Computed interface changes in a minibinder against an ImmA/IrrE family metallo-endopeptidase

The target is an ImmA/IrrE family metallo-endopeptidase from Dielma fastidiosa; the chain used here may be one domain of it. The binder is a 90-residue minibinder. No laboratory test stands behind this note: the structures and the effects on binding are all model predictions.

Target sequence: MKFKDIINTVLELDCFDAYCLADRLGIDLVYDNDMLQNEPAKLVCLPKHTMLYLNETLGTEEEYLIYHEIGHYVLHSDQGINKLFNNRRLEYEANMFASLCLVHADLTADYYSMYLISKGVPQKIALDFHEAIYQYKQTELFGDCWKILEC

Starting binder sequence: RRRFSADELLDIIPDLVEYLFDEFDKVEDSDDDGDISERELEAFSEVLHALRREVNSAPNSDGDRETLARLLRALVSLLFTFDRLASLRQ

In silico complex, binder last:
């Protein structure tokens, strides 16, 4: 899935708060440290119910982790949970989705990395987001010209 | 922050039991080499069938929410254990 498609998905959801977005999507948040062991969060998608298990001791990174799992719910609903191989692409997409949600899809800033890191996003993911934005802006340079011609 | 009511638990638990049996059947049908071991699948199956029996014998009233909550917790724990096993077999 292209970064542009993830941007459009985030814009269509039009939500500024991870907790509100989870509630609107019908995702029940369940706080349970013992269930998760070493994992900070885990999504459970059943045919009629969706639950997101969260560690009770999460700090500033809680909002990012909720957005990350919502990213899987929204973007990867047709993937089997227990059939996943190494899914670096799916994790990358969820990371970009969550990063876009944190910046409210505001693509006009010069730098996002320090803000994302302050919200608990791992440095590697913040750098991946910077690269994705850079590539997107380069690609869209000519797309803006075509949008004008189509009108 | 959210606690499930007894009515919600009575609705969620059958959904999760059905999901677990469906996922077990998929892995059993596709289990060739190097995925989850037969011993692990047998243990999973024994626990899953035991939990279904506990669900079937559980009360159907609001007055037993704690019992239902413990059953949900056990079923989710089994799901997480199964998912971790599948992830390690990459």
């Amino acid at each position: 899935m292209k970064f542009k498609d993830i941007i459009n998905t985030v814009l269509e959801l039009d939500c500024f708060d991870a907790y509100c977005l989870a509630d609107r999507l019908g995702i029940d948040l369940v706080y349970d440290n013992d269930m998760l062991q070493n994992e900070p969060a885990k999504l459970v998608c059943l045919p009629k119910h969706t639950m997101l298990y969260l560690n009770e001791t999460l700090g500033t990174e809680e909002e990012y982790l909720i957005y990350h799992e919502i990213g899987h719910y929204v973007l990867h609903s047709d993937q089997g949970i227990n059939k996943l191989f190494n899914n670096r692409r799916l994790e990358y997409e969820a990371n970009m989705f969550a990063s876009l949600c944190l910046v409210h899809a505001d693509l006009t800033a010069d730098y996002y990395s320090m803000y994302l890191i302050s919200k608990g996003v791992p440095q590697k993911i913040a750098l991946d987001f910077h690269e994705a934005i850079y590539q997107y802006k380069q690609t869209e340079l000519f797309g803006d010209c075509w949008k004008i011609l189509e009108c | 922050r959210r606690r499930f009511s007894a009515d919600e638990l009575l609705d969620i638990i059958p959904d999760l039991v059905e999901y677990l049996f469906d996922e077990f059947d998929k892995v059993e049908d596709s289990d060739d080499d190097g995925d989850i071991s037969e011993r692990e699948l047998e243990a999973f199956s024994e626990v899953l069938h035991a939990l279904r029996r506990e669900v079937n014998s559980a009360p159907n009233s609001d007055g037993d929410r704690e019992t239902l909550a413990r059953l949900l917790r056990a079923l989710v724990s089994l799901l997480f254990t199964f998912d971790r096993l599948a992830s390690l077999r990459q």

The site on the target combines strands (Asp28 to Asp32, Lys42 to Leu46, His49, Met51 and Tyr53), helical residues (Asp34 to Leu36, Ile81 and Asn82) and loop residues (Pro47, Lys48 and Phe85). It is largely nonpolar, with acidic residues at one edge and Lys42 among the strands. The starting binder meets it with its N-terminal loop, first helix and third helix. Each step below is compared with the running best, which at first is the starting binder.

Step 1. If you make the mutation isoleucine 12 to valine in this binder, binding to the target is predicted to go down. Residue 12 is on the first helix, where isoleucine lies against target His49 and Met51, and the smaller valine touches the same two residues. Its own contacts therefore do not explain the result. Elsewhere, the binder's Arg73 loses a salt bridge with target Asp34, which may contribute. The starting binder stays the running best.

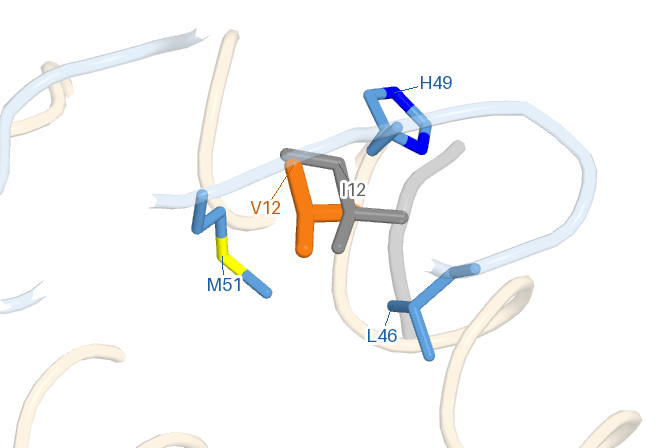
Isoleucine 12 to valine, with the old side chain in gray, the new one in orange and target Leu46, His49 and Met51 in blue. The close-ups each come from a single predicted structure, whose polar contacts are dashed; a bond that most other predictions lack is treated as absent in the text.

Step 2. Looking at phenylalanine 4 to histidine, isoleucine 12 to serine and aspartate 83 to leucine together, the predicted binding verdict is strongly unfavorable. In the running best, Phe4 in the N-terminal loop covers target Asp28, Val30 and Met51, Ile12 covers His49 and Met51, and Asp83 on the third helix forms a salt bridge with Lys42. The model no longer places the variant confidently, so its new contacts cannot be read. Two nonpolar side chains become more polar, a plausible cost, but the three effects cannot be separated. None is kept.

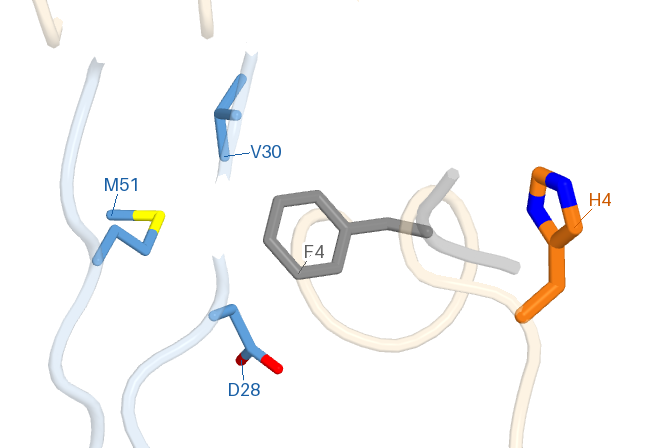
Phenylalanine 4 to histidine, laid onto the earlier design's pose, near target Asp28, Val30 and Met51.

Step 3. For this binder, phenylalanine 80 to tryptophan with phenylalanine 82 to valine is predicted to hinder binding severely. Both residues are on the third helix. Phe80 sits among target Met35, Lys42, Val44 and Tyr53, while Phe82 has no lasting target contact. The variant has no reliable predicted placement, so the contacts do not show which mutation is responsible. The running best is unchanged.

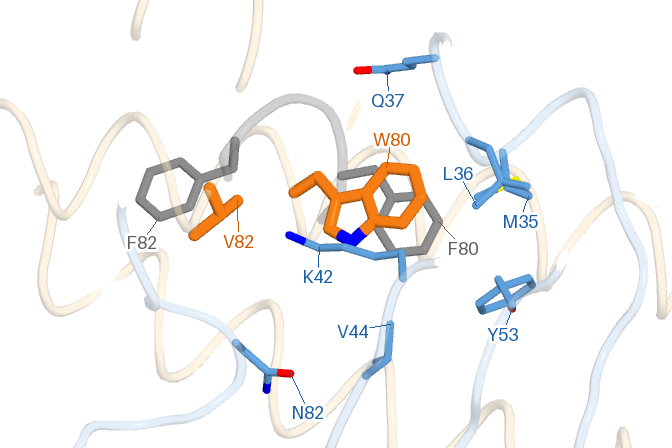
Phenylalanine 80 to tryptophan and phenylalanine 82 to valine, near target Met35, Lys42, Val44 and Tyr53.

Step 4. If you make lysine 26 to methionine, leucine 72 to alanine and leucine 79 to lysine in this binder, binding to the target is predicted to go down sharply. Lys26, on the first helix, has only a marginal contact with target Lys83, and Leu72, on the third, has none that lasts. Leu79, also on the third helix, rests against target Val44. Putting a charged lysine beside that nonpolar valine is a likely problem, though the mutations are not tested apart and the predicted pose is unreliable. All three are dropped.

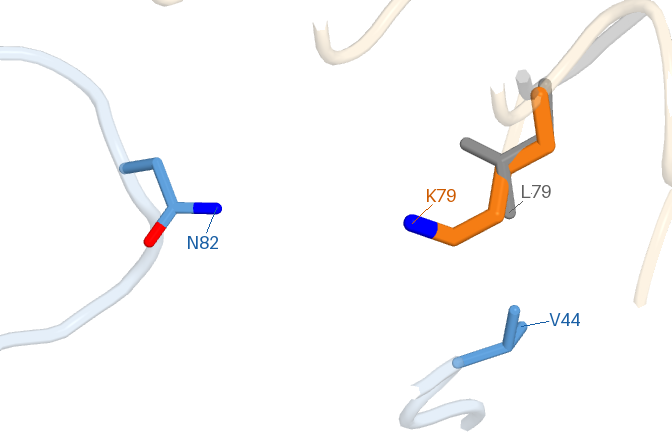
Leucine 79 to lysine, near target Val44 and Asn82.

Step 5. Looking at aspartate 11 to leucine, isoleucine 12 to leucine and serine 30 to leucine, the predicted binding verdict is strongly unfavorable. On the first helix, Asp11 hydrogen-bonds to target His49 and its neighbor Ile12 touches His49 and Met51; Ser30, in a loop, has no steady contact. Leucine cannot replace the hydrogen bond of Asp11, which may matter, but confidence in the pose is lost and the shares cannot be divided. The running best remains the starting binder.

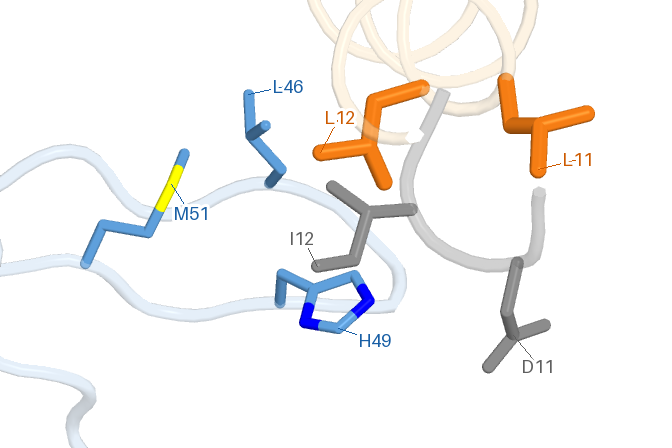
Aspartate 11 to leucine and isoleucine 12 to leucine, near target Leu46, His49 and Met51.

Step 6. For this binder, glutamate 23 to leucine, phenylalanine 82 to glycine and aspartate 83 to asparagine together are predicted to hinder binding. Residues 23 and 82 lack steady target contacts both before and after. Asp83 gives up its salt bridge with target Lys42, and Asn83, which has no charge, gains nothing lasting in return. The binder's Arg84 also loses its salt bridge with target Glu39 and its hydrogen bond to the backbone of Met35. These losses plausibly contribute, without singling out one mutation. None is carried forward.

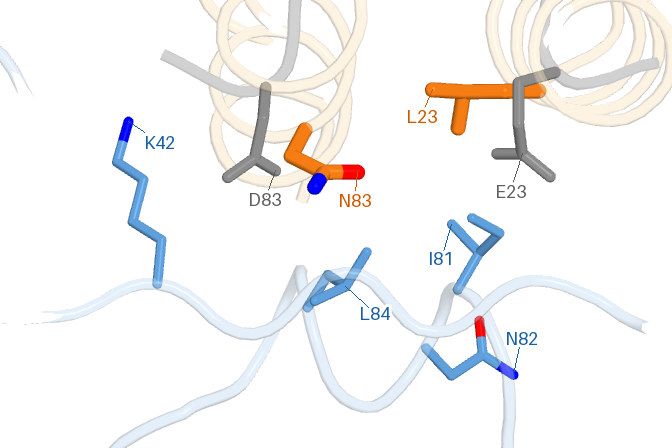
Aspartate 83 to asparagine and glutamate 23 to leucine, near target Lys42, Ile81, Asn82 and Leu84.

Step 7. If you make arginine 1 to glycine, leucine 79 to tyrosine and aspartate 83 to alanine in this binder, binding to the target is predicted to go up. Arg1 rests against target Tyr31, and Gly1 keeps only a trace of that contact. Tyr79 keeps Val44, adds Ile81 and hydrogen-bonds to the backbone of Cys45. Ala83 gives up the salt bridge with Lys42 but touches Ile81 and Phe85. Arg84 again loses its bonds to Met35 and Glu39, so the gains appear to outweigh these losses, perhaps because the new side chains suit a nonpolar patch. The three mutations are credited only jointly, and all are carried forward.

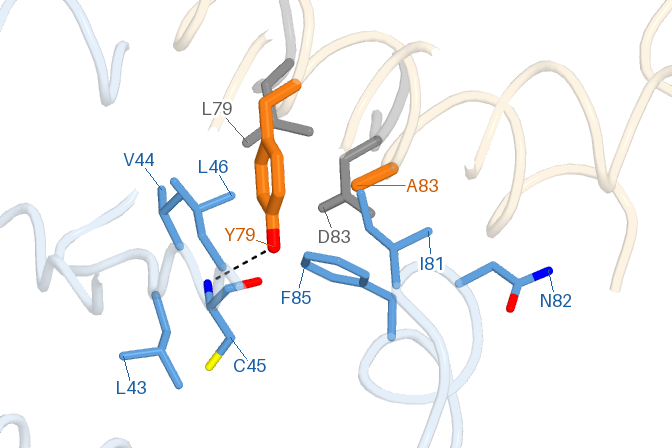
Leucine 79 to tyrosine and aspartate 83 to alanine, near target Val44, Cys45, Ile81 and Phe85.

Step 8. Looking at tyrosine 19 to methionine with glutamate 23 to arginine, the predicted binding verdict is strongly unfavorable. Both are on the first helix; in the running best, Tyr19 lies against target Leu46 and Pro47, and Glu23 now touches Ile81. Methionine lacks the aromatic ring of tyrosine, a possible cost, but the pose is not confident and the pair is not separated. The design from step 7 stays.

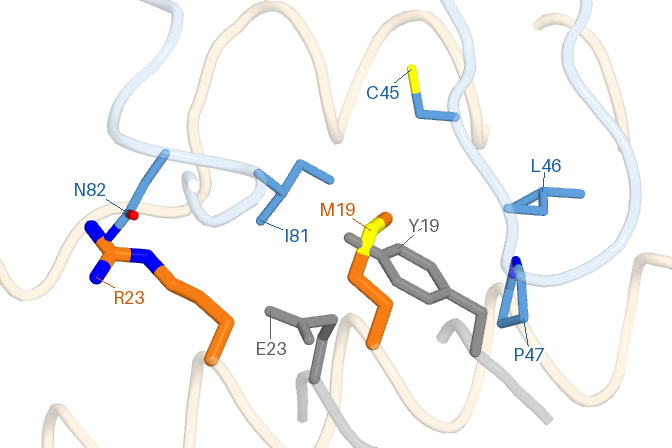
Tyrosine 19 to methionine and glutamate 23 to arginine, laid onto the earlier design's pose, near target Leu46, Pro47 and Ile81.

Step 9. For this binder, phenylalanine 80 to tryptophan is predicted to help binding. Trp80 keeps every contact of Phe80, with target Met35, Lys42, Val44 and Tyr53, and adds a hydrogen bond to the backbone of Leu43. A larger aromatic ring that can also hydrogen-bond plausibly suits this spot. In step 3 the same change came with valine at 82 and in an earlier background, so that result does not count against tryptophan by itself. Trp80 joins the running best.

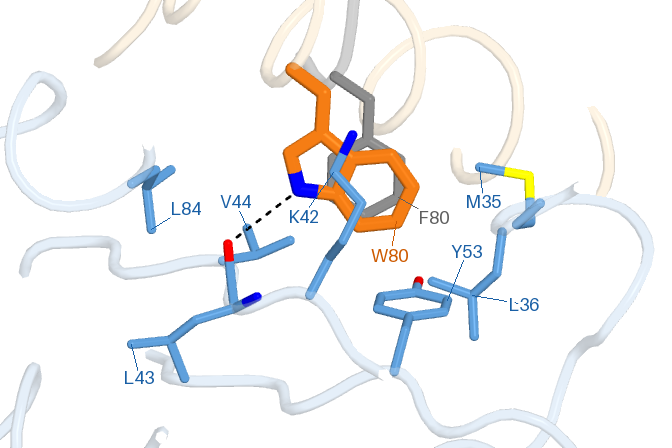
Phenylalanine 80 to tryptophan, near target Met35, Lys42, Leu43, Val44 and Tyr53.

Step 10. If you make arginine 2 to lysine and leucine 16 to alanine in this binder, binding to the target is predicted to go up. Arg2, in the N-terminal loop, forms a salt bridge with target Asp28. Lys2 stays against Asp28, without a listed salt bridge, while its backbone hydrogen-bonds with that of Leu29. On the first helix, Ala16 still touches Leu46, as Leu16 does. The new backbone bond may help, but the two mutations are not separated. Both are carried forward.

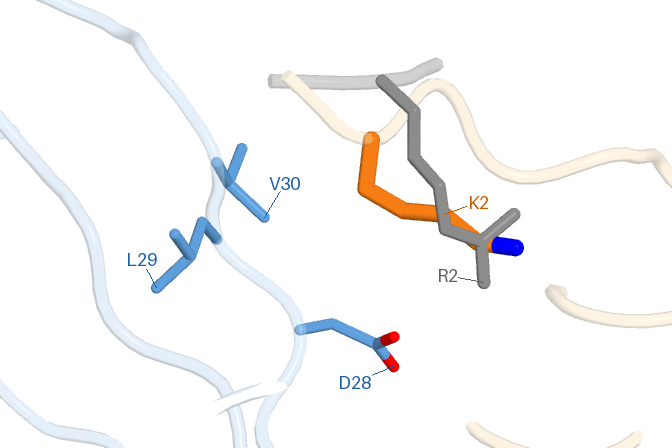
Arginine 2 to lysine, near target Asp28, Leu29 and Val30.

Step 11. Looking at tyrosine 19 to phenylalanine, the predicted binding verdict is neutral. Tyr19 lies against target Leu46, Pro47 and Ile81, and Phe19 touches the same three. The change removes only a hydroxyl, which has no listed hydrogen bond to the target, so the aromatic ring is probably what counts here. Tyrosine stays in the running best.

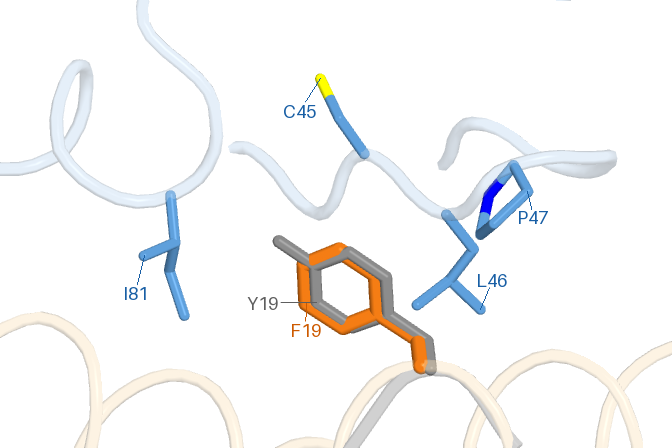
Tyrosine 19 to phenylalanine, near target Leu46, Pro47 and Ile81.

Step 12. For this binder, isoleucine 12 to valine is predicted to be binding-neutral. Both side chains touch target His49 and Met51, as in step 1, where the same mutation ranks lower. The background has since changed, and the contacts at this position do not explain the difference. Isoleucine is retained.

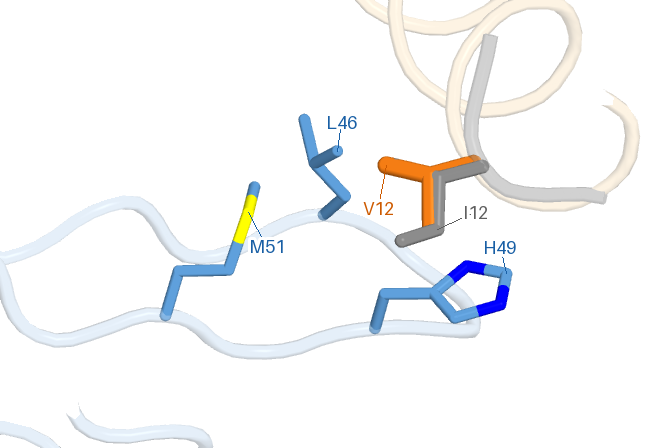
Isoleucine 12 to valine in the later design, near target Leu46, His49 and Met51.

Step 13. If you make alanine 16 to lysine in this binder, binding to the target is predicted to go down sharply. Ala16 is a small contact against target Leu46. Lysine is long and charged, a poor match for a nonpolar leucine, and the model loses confidence in the pose. This mutation is tested alone, so the predicted loss belongs to it. Alanine stays.

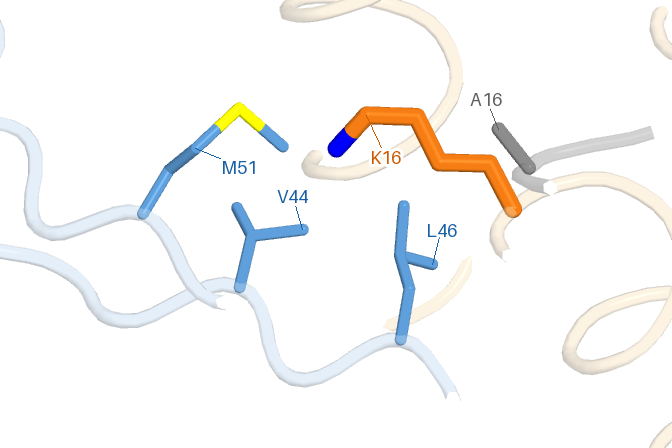
Alanine 16 to lysine, laid onto the earlier design's pose, near target Val44, Leu46 and Met51.

Step 14. Looking at tyrosine 19 to phenylalanine, tyrosine 79 to aspartate and alanine 83 to leucine, the predicted binding verdict is strongly unfavorable. The binder shifts on the target. Phe19 keeps Leu46 and Pro47 but loses Ile81. Asp79 loses Val44, Leu46, Ile81 and the bond to the Cys45 backbone, and Leu83 loses Ile81 and Phe85. Phe19 is neutral alone in step 11, so suspicion falls on the other two; a charged aspartate suits nonpolar neighbors poorly. None is kept.

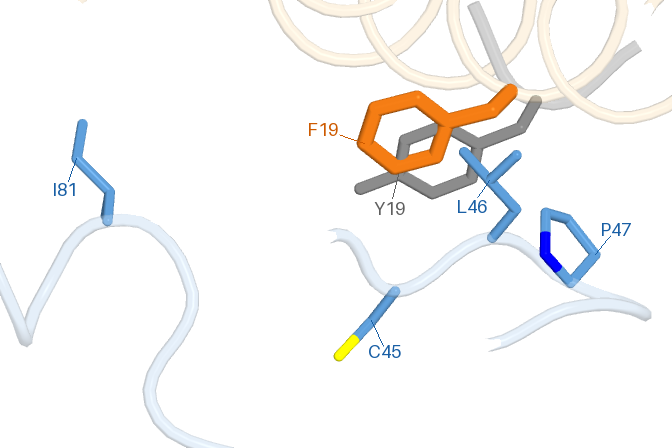
Tyrosine 19 to phenylalanine in the triple mutant, near target Leu46, Pro47 and Ile81.

Step 15. For this binder, arginine 73 to lysine with arginine 84 to glutamate is predicted to be binding-neutral. Both residues are on the third helix. Lys73 keeps the salt bridge with target Asp32 and the contact with Met35, as expected when positive charge is preserved. Glu84 loses the contact of Arg84 with Phe85 and sits near Glu39, which has the same charge, yet the pair shows no net cost. Neither is adopted.

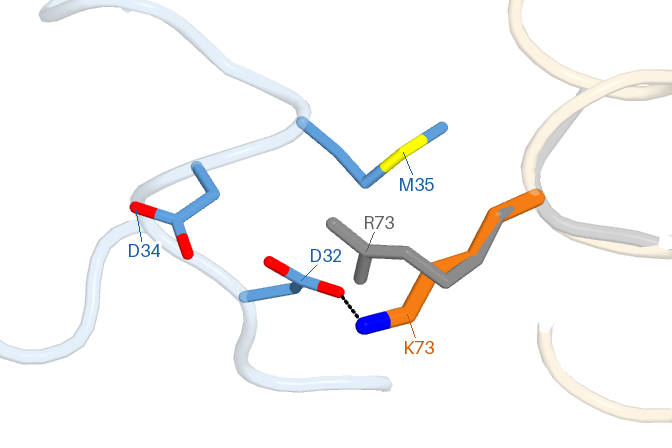
Arginine 73 to lysine, near target Asp32, Asp34 and Met35.

The overall best is therefore the design from step 10, with glycine 1, lysine 2, alanine 16, tyrosine 79, tryptophan 80 and alanine 83. It is predicted to bind far better than the starting binder, with a confidently modelled interface.

Final binder sequence: GKRFSADELLDIIPDAVEYLFDEFDKVEDSDDDGDISERELEAFSEVLHALRREVNSAPNSDGDRETLARLLRALVSLYWTFARLASLRQ

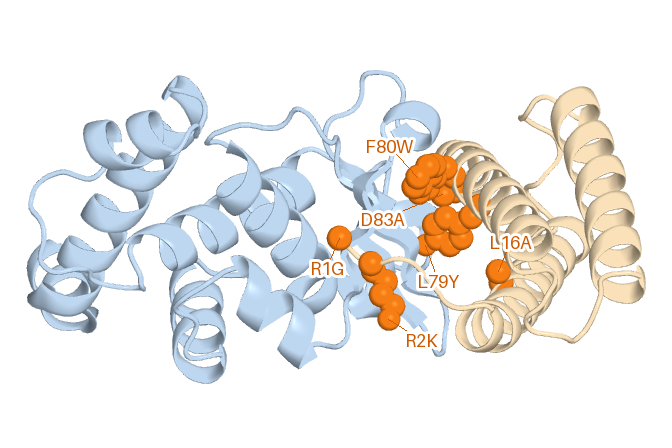
The whole final complex, with the target in pale blue, the binder in pale orange and the side chains that differ from the start as orange spheres.

What this target wants, as far as the predictions show, is a mostly nonpolar binder face with a few well-placed polar contacts. The clearest lesson is at position 80, where a large aromatic side chain fills the space among Met35, Lys42, Val44 and Tyr53, and tryptophan is favored over phenylalanine. Position 79 favors tyrosine against Val44, Leu46 and Ile81; lysine and aspartate appear only in failing combinations. Position 19 accepts either tyrosine or phenylalanine, so an aromatic ring seems sufficient. Position 16 favors a small nonpolar residue beside Leu46 and should not carry lysine. Position 12 suits isoleucine, with valine tolerated in the later background.

At position 83, alanine belongs to a favorable combination, while asparagine and leucine occur only in unfavorable ones, so a small nonpolar residue is the safer choice. Near the acidic edge, position 73 should keep a positive charge for Asp32, and lysine at position 2 is compatible with contact at Asp28. Asp11 and Asp15, which face His49, and Phe4, which covers Val30 and Met51, are reasonable to retain, although Asp15 is never varied and the other two change only in groups. Above all, the predictions favor keeping charge away from Val44 and Leu46.